# Designing a minibinder for ribosome-binding factor A

A phenylalanine on a loop marks this site on bacterial ribosome-binding factor A, with short strands and a helix rich in charged residues nearby. The binder is a helical protein of 92 residues. All structures and binding outcomes here are computed, and none has been tested by experiment.

Target sequence: MASIRCERVSTLLQKEIGEILLKGLRDPRIGFVTVTGVEVTKDMRSAKVFVSILGDALVKKETMEALHHARPYIQNQLGTRIRLRFMPILHFYLDESGERGARIESLIQKLHLETK

Starting binder: SPAALLEGVDIEAFVRHVVNNLRLAFGDEVSRPEALEALRAFLERAGRFFGTEGLERARRDVERATSLEEVRRHIVAYFRSRRESLRRAERQ

Folding the sequences together gives this model.
């Protein structure tokens, strides 16, 4: 029951953060990024924002640093878009599942070692 | 290098997330001015990172698309074409 409210806030944050990132930030260090998921804590004080970045390791590192630096701006933009009593503090995490998870899943299926 | 940026990348999965975020933000109606503005900005950024070859075609195709499925296909086509072109250039 508490998870329904957390899920609704998570979806709302993904919608709004996704829009902000789709339109792009002005920081040239921010690479090609998209949101893959948002998880809000049950006390609603924090939100984990998972992102996928197209690029090599250097681009990913620079983009993550730029996102952390842009957090106050992103939270301010969210404040103009969302009516929450308390805005969760955002924490950005690199989600590599889209780049490696699909390949790992294919390998596991190909080997068939995990079916038993 | 620009080719390295796309090697080992699951283009389909990345673009699927992009389209899902478009759907969350603007719904399924791709002709909405806000959605088109976001798509133009997205493609402009993609051109800066991966090159402008094929970018005008992708922009035109996306603007003429009538569904998010078409948008997804056109964006995937752009990235796949860029990866192939960059691979070819590196071999020379």
């Amino acid at each position: 029951m508490a998870s329904i409210r957390c899920e609704r806030v998570s979806t709302l944050l993904q919608k709004e953060i996704g829009e902000i990132l789709l339109k792009g930030l002005r920081d040239p260090r921010i690479g090609f990024v998209t949101v893959t998921g948002v998880e809000v804590t049950k006390d609603m004080r924090s939100a984990k924002v998972f992102v996928s970045i197209l690029g090599d390791a250097l681009v990913k590192k620079e983009t993550m640093e730029a996102l952390h630096h842009a957090r106050p701006y992103i939270q301010n933009q969210l404040g103009t878009r969302i009516r929450l009593r308390f805005m969760p503090i955002l924490h950005f995490y690199l989600d590599e599942s889209g780049e490696r998870g699909a390949r790992i899943e294919s390998l596991i299926q190909k080997l068939h070692l995990e079916t038993k | 290098s620009p080719a390295a940026l796309l090697e080992g990348v699951d283009i389909e999965a990345f673009v699927r997330h992009v389209v899902n975020n478009l759907r969350l933000a603007f719904g399924d109606e791709v002709s909405r001015p806000e959605a088109l503005e976001a798509l133009r900005a997205f493609l402009e950024r993609a051109g800066r990172f991966f090159g402008t070859e094929g970018l005008e075609r992708a922009r035109r195709d996306v603007e003429r698309a009538t569904s998010l499925e078409e948008v997804r296909r056109h964006i995937v086509a752009y990235f796949r074409s860029r990866r192939e072109s960059l691979r070819r250039a590196e071999r020379q």

Each trial swaps binder residues in the current lead, the best design so far.

## The Phe32 patch and the target's first helix

Problem: In trial 1, what comes of glutamate in place of Asp10 and glutamine in place of Phe79? Asp10 has no steady contact, while Phe79 rests against the target's Phe32 and Leu54.

Solution: Predicted affinity is far lower, and no reliable pose emerges. A polar amide may suit this hydrophobic patch poorly, though the swaps are not tested separately.

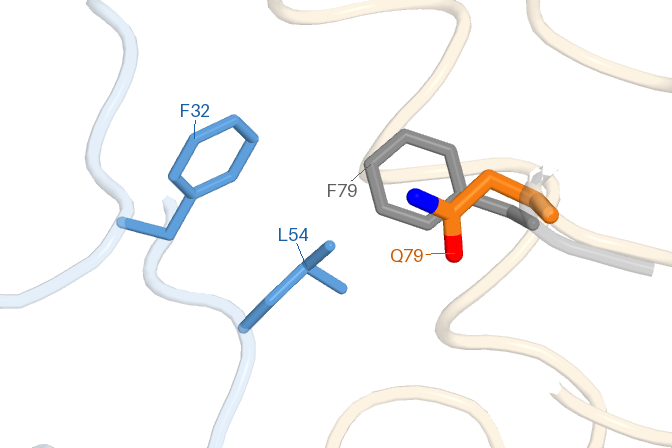
Glutamine in place of Phe79, overlaid on the earlier pose by Phe32 and Leu54, with the old side chain gray, the new one orange and target residues blue. Dashes in these pictures mark polar contacts in a single prediction; a bond that most other predictions lack is treated as absent in the text.

Problem: What about serine in place of Leu24, which touches the target's Gln14 and Lys15, and isoleucine in place of Ala46, which touches its Phe32?

Solution: The pair is predicted to diminish binding sharply, leaving the binder's placement uncertain. Serine offers less nonpolar surface, and branched isoleucine may crowd Phe32.

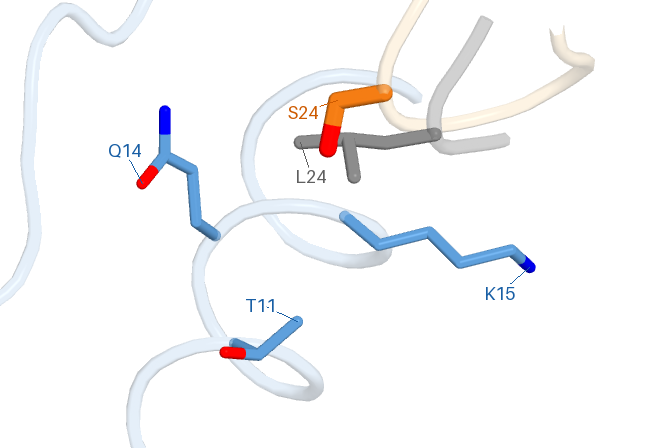
Serine in place of Leu24, near the target's Thr11, Gln14 and Lys15.

Problem: Phe49 meets the target's Gly31, and Phe79 its Phe32 and Leu54. How do asparagine in place of Phe49 and aspartate in place of Phe79 fare?

Solution: This variant badly underperforms in silico and has no trustworthy pose. A charge beside hydrophobic residues is a plausible cause, so the starting design remains the current lead.

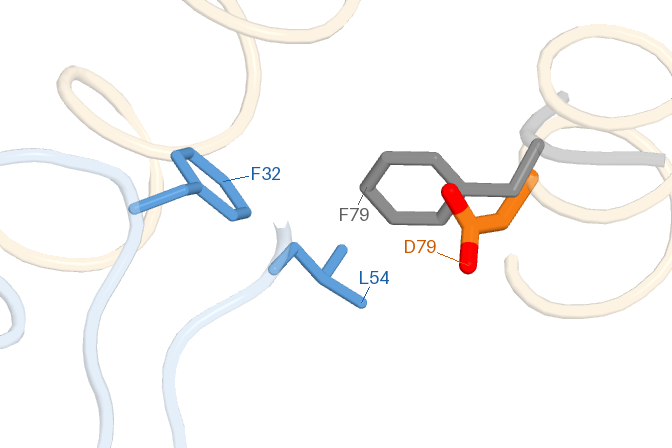
Aspartate in place of Phe79, overlaid on the earlier pose by the target's Phe32 and Leu54.

## The flanking loops and central strands

Problem: Leu5 touches the target's Asp56 and Val59, and Val9 its Leu54. What follows from isoleucine in place of Leu5 and serine in place of Val9?

Solution: Predicted affinity is higher, and both swaps carry forward. Ile5 lies against the target's Leu54, Gly55 and Val59. Ser9 keeps the Leu54 contact and hydrogen-bonds to the Gly55 backbone, which may help secure this edge.

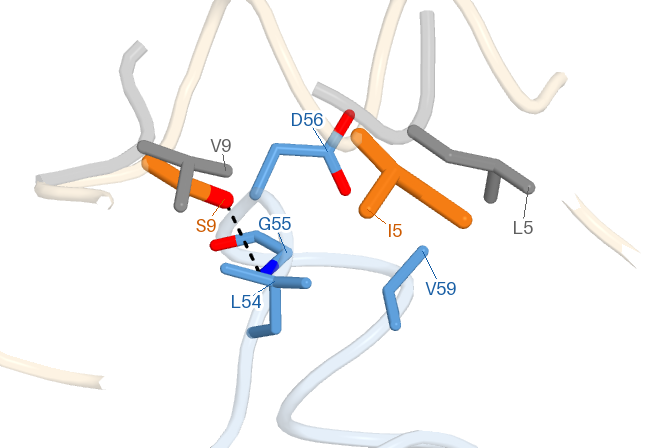
Isoleucine in place of Leu5 and serine in place of Val9 by the target's Leu54, Gly55 and Val59, with the old binder overlaid on the new pose.

Problem: What happens with aspartate in place of Ala25 and histidine in place of Arg45? Ala25 now touches the target's Lys15, while Arg45 contacts its Gly24 and Phe32 and hydrogen-bonds to its Gly31 backbone.

Solution: The design is much less likely to bind, by the model. Asp25 sits near the target's Glu19, where like charges probably repel. The shorter His45 retains Phe32 but loses the backbone bond.

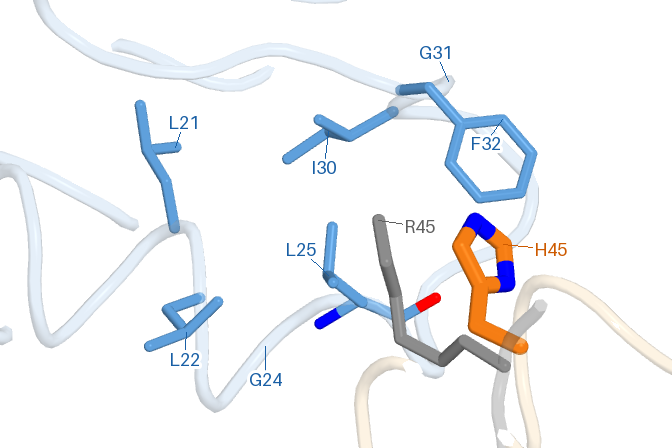
Histidine in place of Arg45, near the target's Gly24, Gly31 and Phe32.

Problem: His17 lies over the target's Thr34 and Thr36, and Val18 over its Thr34. What do asparagine in place of His17 and isoleucine in place of Val18 bring?

Solution: The variant is predicted to bind better and becomes the current lead. Asn17 stays on Thr34, while Ile18 also reaches the target's Leu22. A compact polar residue may suit the threonines, but neither swap can claim the gain alone.

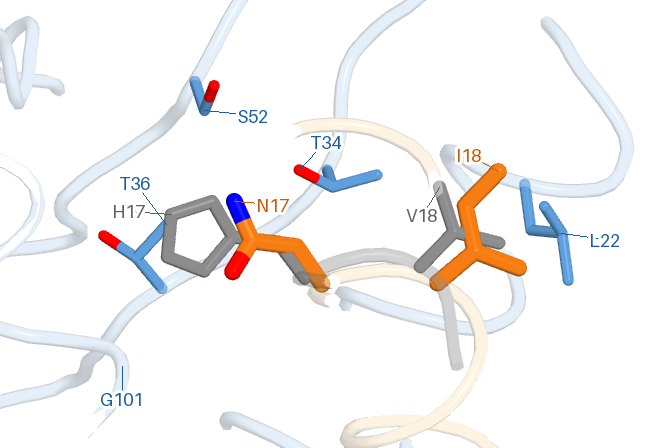
Asparagine in place of His17 and isoleucine in place of Val18, by the target's Leu22, Thr34 and Thr36.

Problem: How do lysine in place of Asn21, glycine in place of Glu37 and leucine in place of Phe79 fare? Asn21 hydrogen-bonds to the target's Gln14 and Val35 backbone, Glu37 forms a salt bridge with its Lys23, and Phe79 touches its Leu54.

Solution: Predicted affinity is lower. The binder shifts, and Lys21 meets the target's Thr36 and pairs with its Asp95, while Gly37 and Leu79 make no steady contact. The new salt bridge apparently cannot offset the losses.

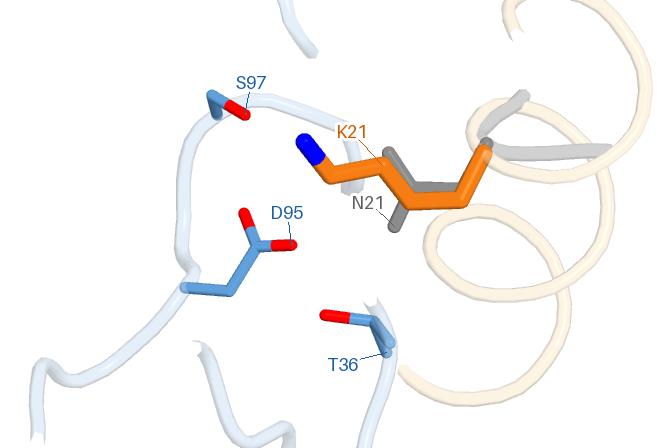
Lysine in place of Asn21 near the target's Thr36 and Asp95, with the old binder overlaid on the new pose.

## Around Phe32 and Leu54

Problem: Asn17 touches the target's Thr34, and Phe50 spans its Phe32 and Leu54. What results from methionine in place of Asn17 and alanine in place of Phe50?

Solution: The design is predicted to bind far worse. Met17 leaves Thr34 for the target's Thr36, Gly101 and Ile104. Ala50 loses contact, probably opening a gap over the hydrophobic patch.

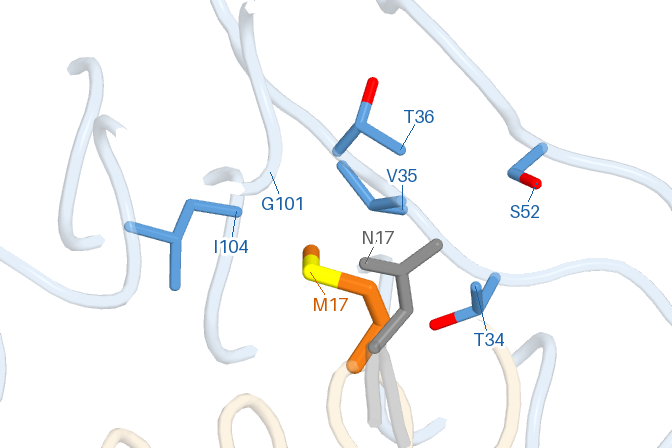
Methionine in place of Asn17, near the target's Thr34, Thr36, Gly101 and Ile104.

Problem: What about lysine in place of Asn20, glutamate in place of Arg45 and leucine in place of Phe50? Asn20 touches the target's Ile104, and Phe50 its Phe32 and Leu54. Arg45 lies against the target's Phe32 and hydrogen-bonds to its backbone from Leu21 to Lys23.

Solution: Together they are predicted to diminish binding greatly. Lys20 and Glu45 only graze the target, and Leu50 keeps Phe32 alone. Glutamate cannot donate hydrogen bonds to backbone carbonyls as arginine can, which likely contributes.

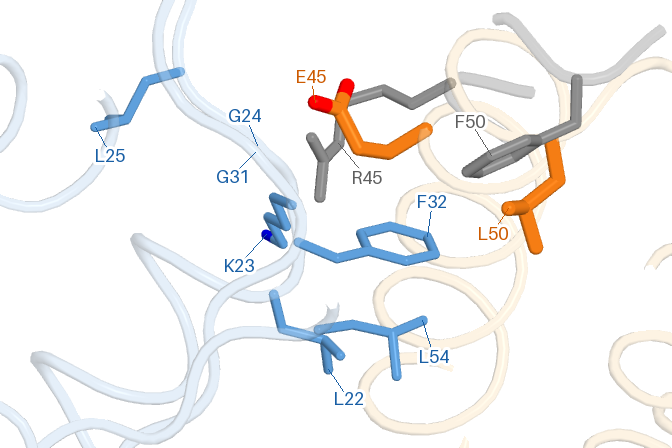
Glutamate in place of Arg45 and leucine in place of Phe50, by the target's Leu22, Lys23, Phe32 and Leu54.

Problem: Ser9 touches the target's Leu54 and bonds to its Gly55 backbone, and Glu37 pairs with its Lys23. How do valine in place of Ser9 and alanine in place of Glu37 compare?

Solution: They underperform in silico. Val9 touches Leu54 and Gly55 without the hydrogen bond, and Ala37 loses the salt bridge. Either loss could be responsible.

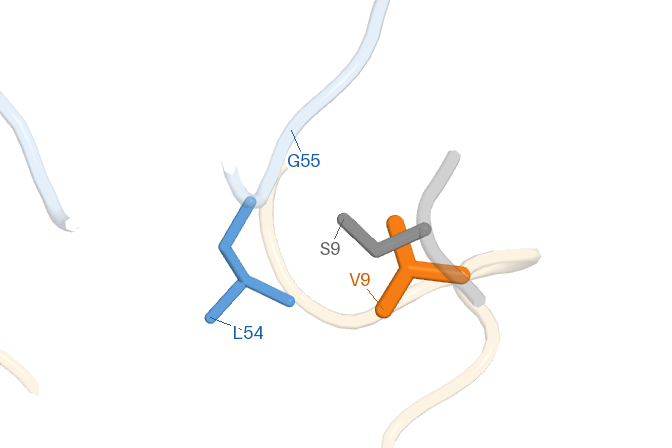
Valine in place of Ser9, beside the target's Leu54 and Gly55.

Problem: What comes of glutamate in place of Phe50, which covers the target's Phe32 and Leu54, and leucine in place of Glu90, which has no steady contact?

Solution: Predicted affinity is much lower. Glu50 merely brushes Phe32, and Leu90 stays off the interface. Trading a ring for a charge on this nonpolar surface is the likelier cause.

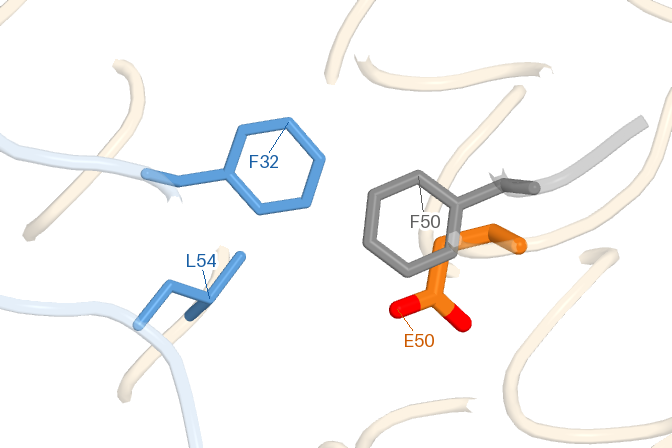
Glutamate in place of Phe50, near the target's Phe32 and Leu54.

Problem: Arg23 touches the target's Ile108, Phe50 its Phe32 and Leu54, and Phe79 its Leu54. What happens with threonine in place of Arg23, tryptophan in place of Phe50 and methionine in place of Phe79?

Solution: The variant is less likely to bind, by the model. Thr23 and Trp50 keep the same partners, while Met79 only skims Leu54. This is the mildest setback involving position 50, perhaps because an aromatic ring remains.

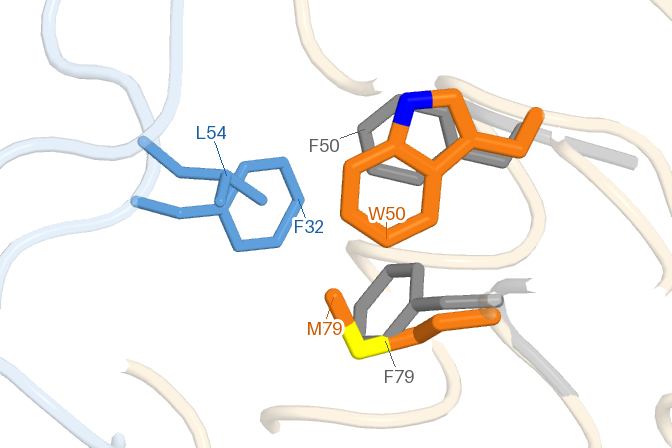
Tryptophan in place of Phe50 and methionine in place of Phe79, by the target's Phe32 and Leu54.

Problem: What follows from alanine in place of Ile5 and asparagine in place of Phe14? Ile5 touches the target's Leu54, Gly55 and Val59, while Phe14 nestles among its Phe32, Val33, Thr34, Ile53 and Leu54.

Solution: The design is predicted to bind worse. Ala5 hardly reaches the target. Asn14 hydrogen-bonds to the target's Ser52 and Leu54 backbone, but this seems a poor exchange for the lost hydrophobic cover.

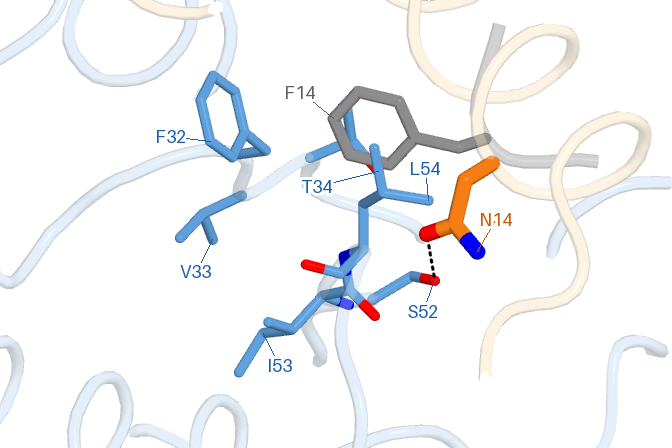
Asparagine in place of Phe14, among the target's Phe32, Thr34, Ser52 and Leu54.

## The Glu19 helix and neighboring surfaces

Problem: Ile18 touches the target's Leu22 and Thr34, Ala38 its Lys23, and Phe49 its Phe32. How do valine in place of Ile18, leucine in place of Ala38 and lysine in place of Phe49 fare?

Solution: The trio is predicted to boost binding and carries forward, even though Glu37 loses its salt bridge. Val18 and Lys49 keep the same partners, and Asn17 gains a hydrogen bond to the target's Ser52. Leu38 stretches across the target's Glu19, Leu22 and Lys23, plausibly filling space that alanine leaves open, though its effect is not isolated.

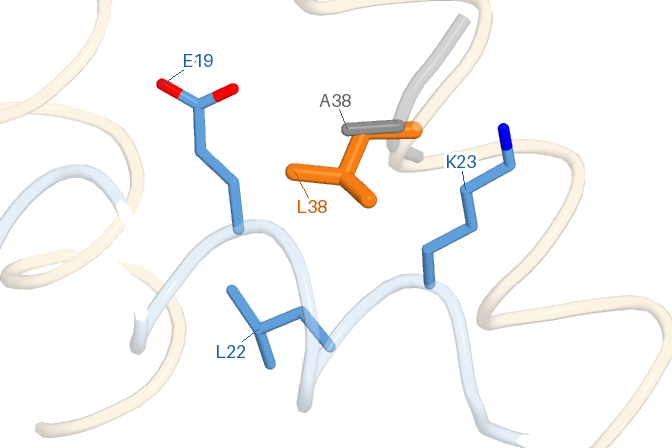
Leucine in place of Ala38, against the target's Glu19, Leu22 and Lys23.

Problem: What about histidine in place of Leu6, methionine in place of Asn17 and leucine in place of Ala46? Leu6 grazes the target's Leu54, Asn17 touches its Thr34 and Thr36 and bonds to its Ser52, and Ala46 meets its Phe32.

Solution: This variant underperforms severely in silico. His6 makes no steady contact, Met17 loses the Ser52 bond, and Ser9 loses its hold on the target's Leu54 and Gly55. Leu46 still touches Phe32, but its bulk may disturb the fit.

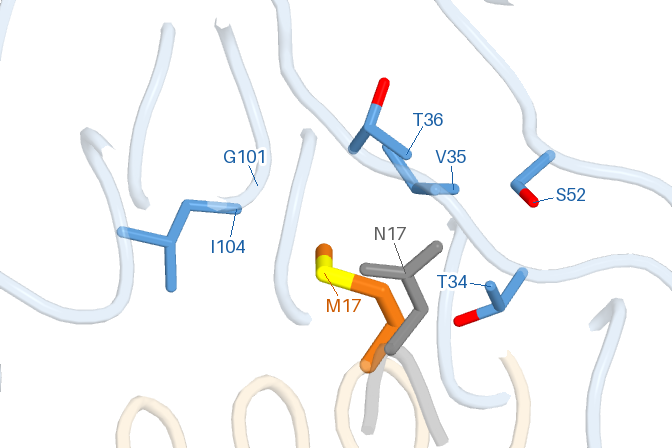
Methionine in place of Asn17, near the target's Thr36, Ser52 and Gly101.

Problem: Ala13 has no steady contact, and Phe26 touches the target's Glu19. What results from glutamate in place of Ala13 and tyrosine in place of Phe26?

Solution: Predicted affinity is about the same, so the current lead stays. Glu13 brushes the target's Gly98, and Tyr26 touches its Lys15 and hydrogen-bonds to Glu19. Leu38 loses the target's Leu22, so gains and losses may cancel.

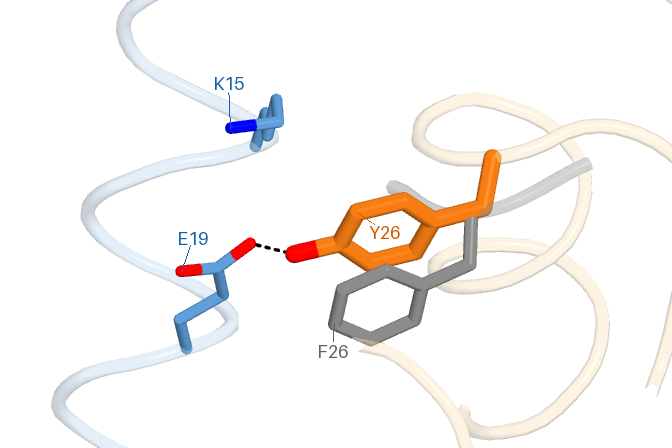
Tyrosine in place of Phe26, beside the target's Lys15 and Glu19.

## What this target wants

The best design comes from trial 14 and differs from the start by Ile5, Ser9, Asn17, Leu38 and Lys49. It is predicted to bind far better than the start, with a confidently modelled interface.

Final binder: SPAAILEGSDIEAFVRNVVNNLRLAFGDEVSRPEALELLRAFLERAGRKFGTEGLERARRDVERATSLEEVRRHIVAYFRSRRESLRRAERQ

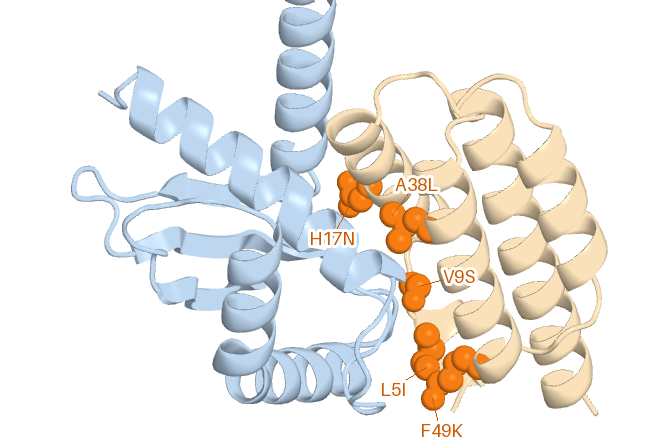
The final complex, with the target pale blue, the binder pale orange and side chains that differ from the start as orange spheres.

Since swaps come in groups, advice on single positions is inferred. The predictions favor phenylalanines at binder positions 14, 50 and 79 over the target's Phe32 and Leu54 patch, with a small alanine at 46. Position 49 tolerates lysine. Ile5 and Leu38 extend the nonpolar contact, and either valine or isoleucine fits at 18.

Around that center, the predictions favor hydrogen bonds to the target: Ser9 to the Gly55 backbone, Asn17 to Ser52, Asn21 to the Val35 backbone, and Arg45 to the backbone from Leu21 to Lys23. They argue against small or polar replacements for the central phenylalanines, bulk at 46, methionine at 17, shorter side chains at 45, and an acid at 25 beside the target's Glu19.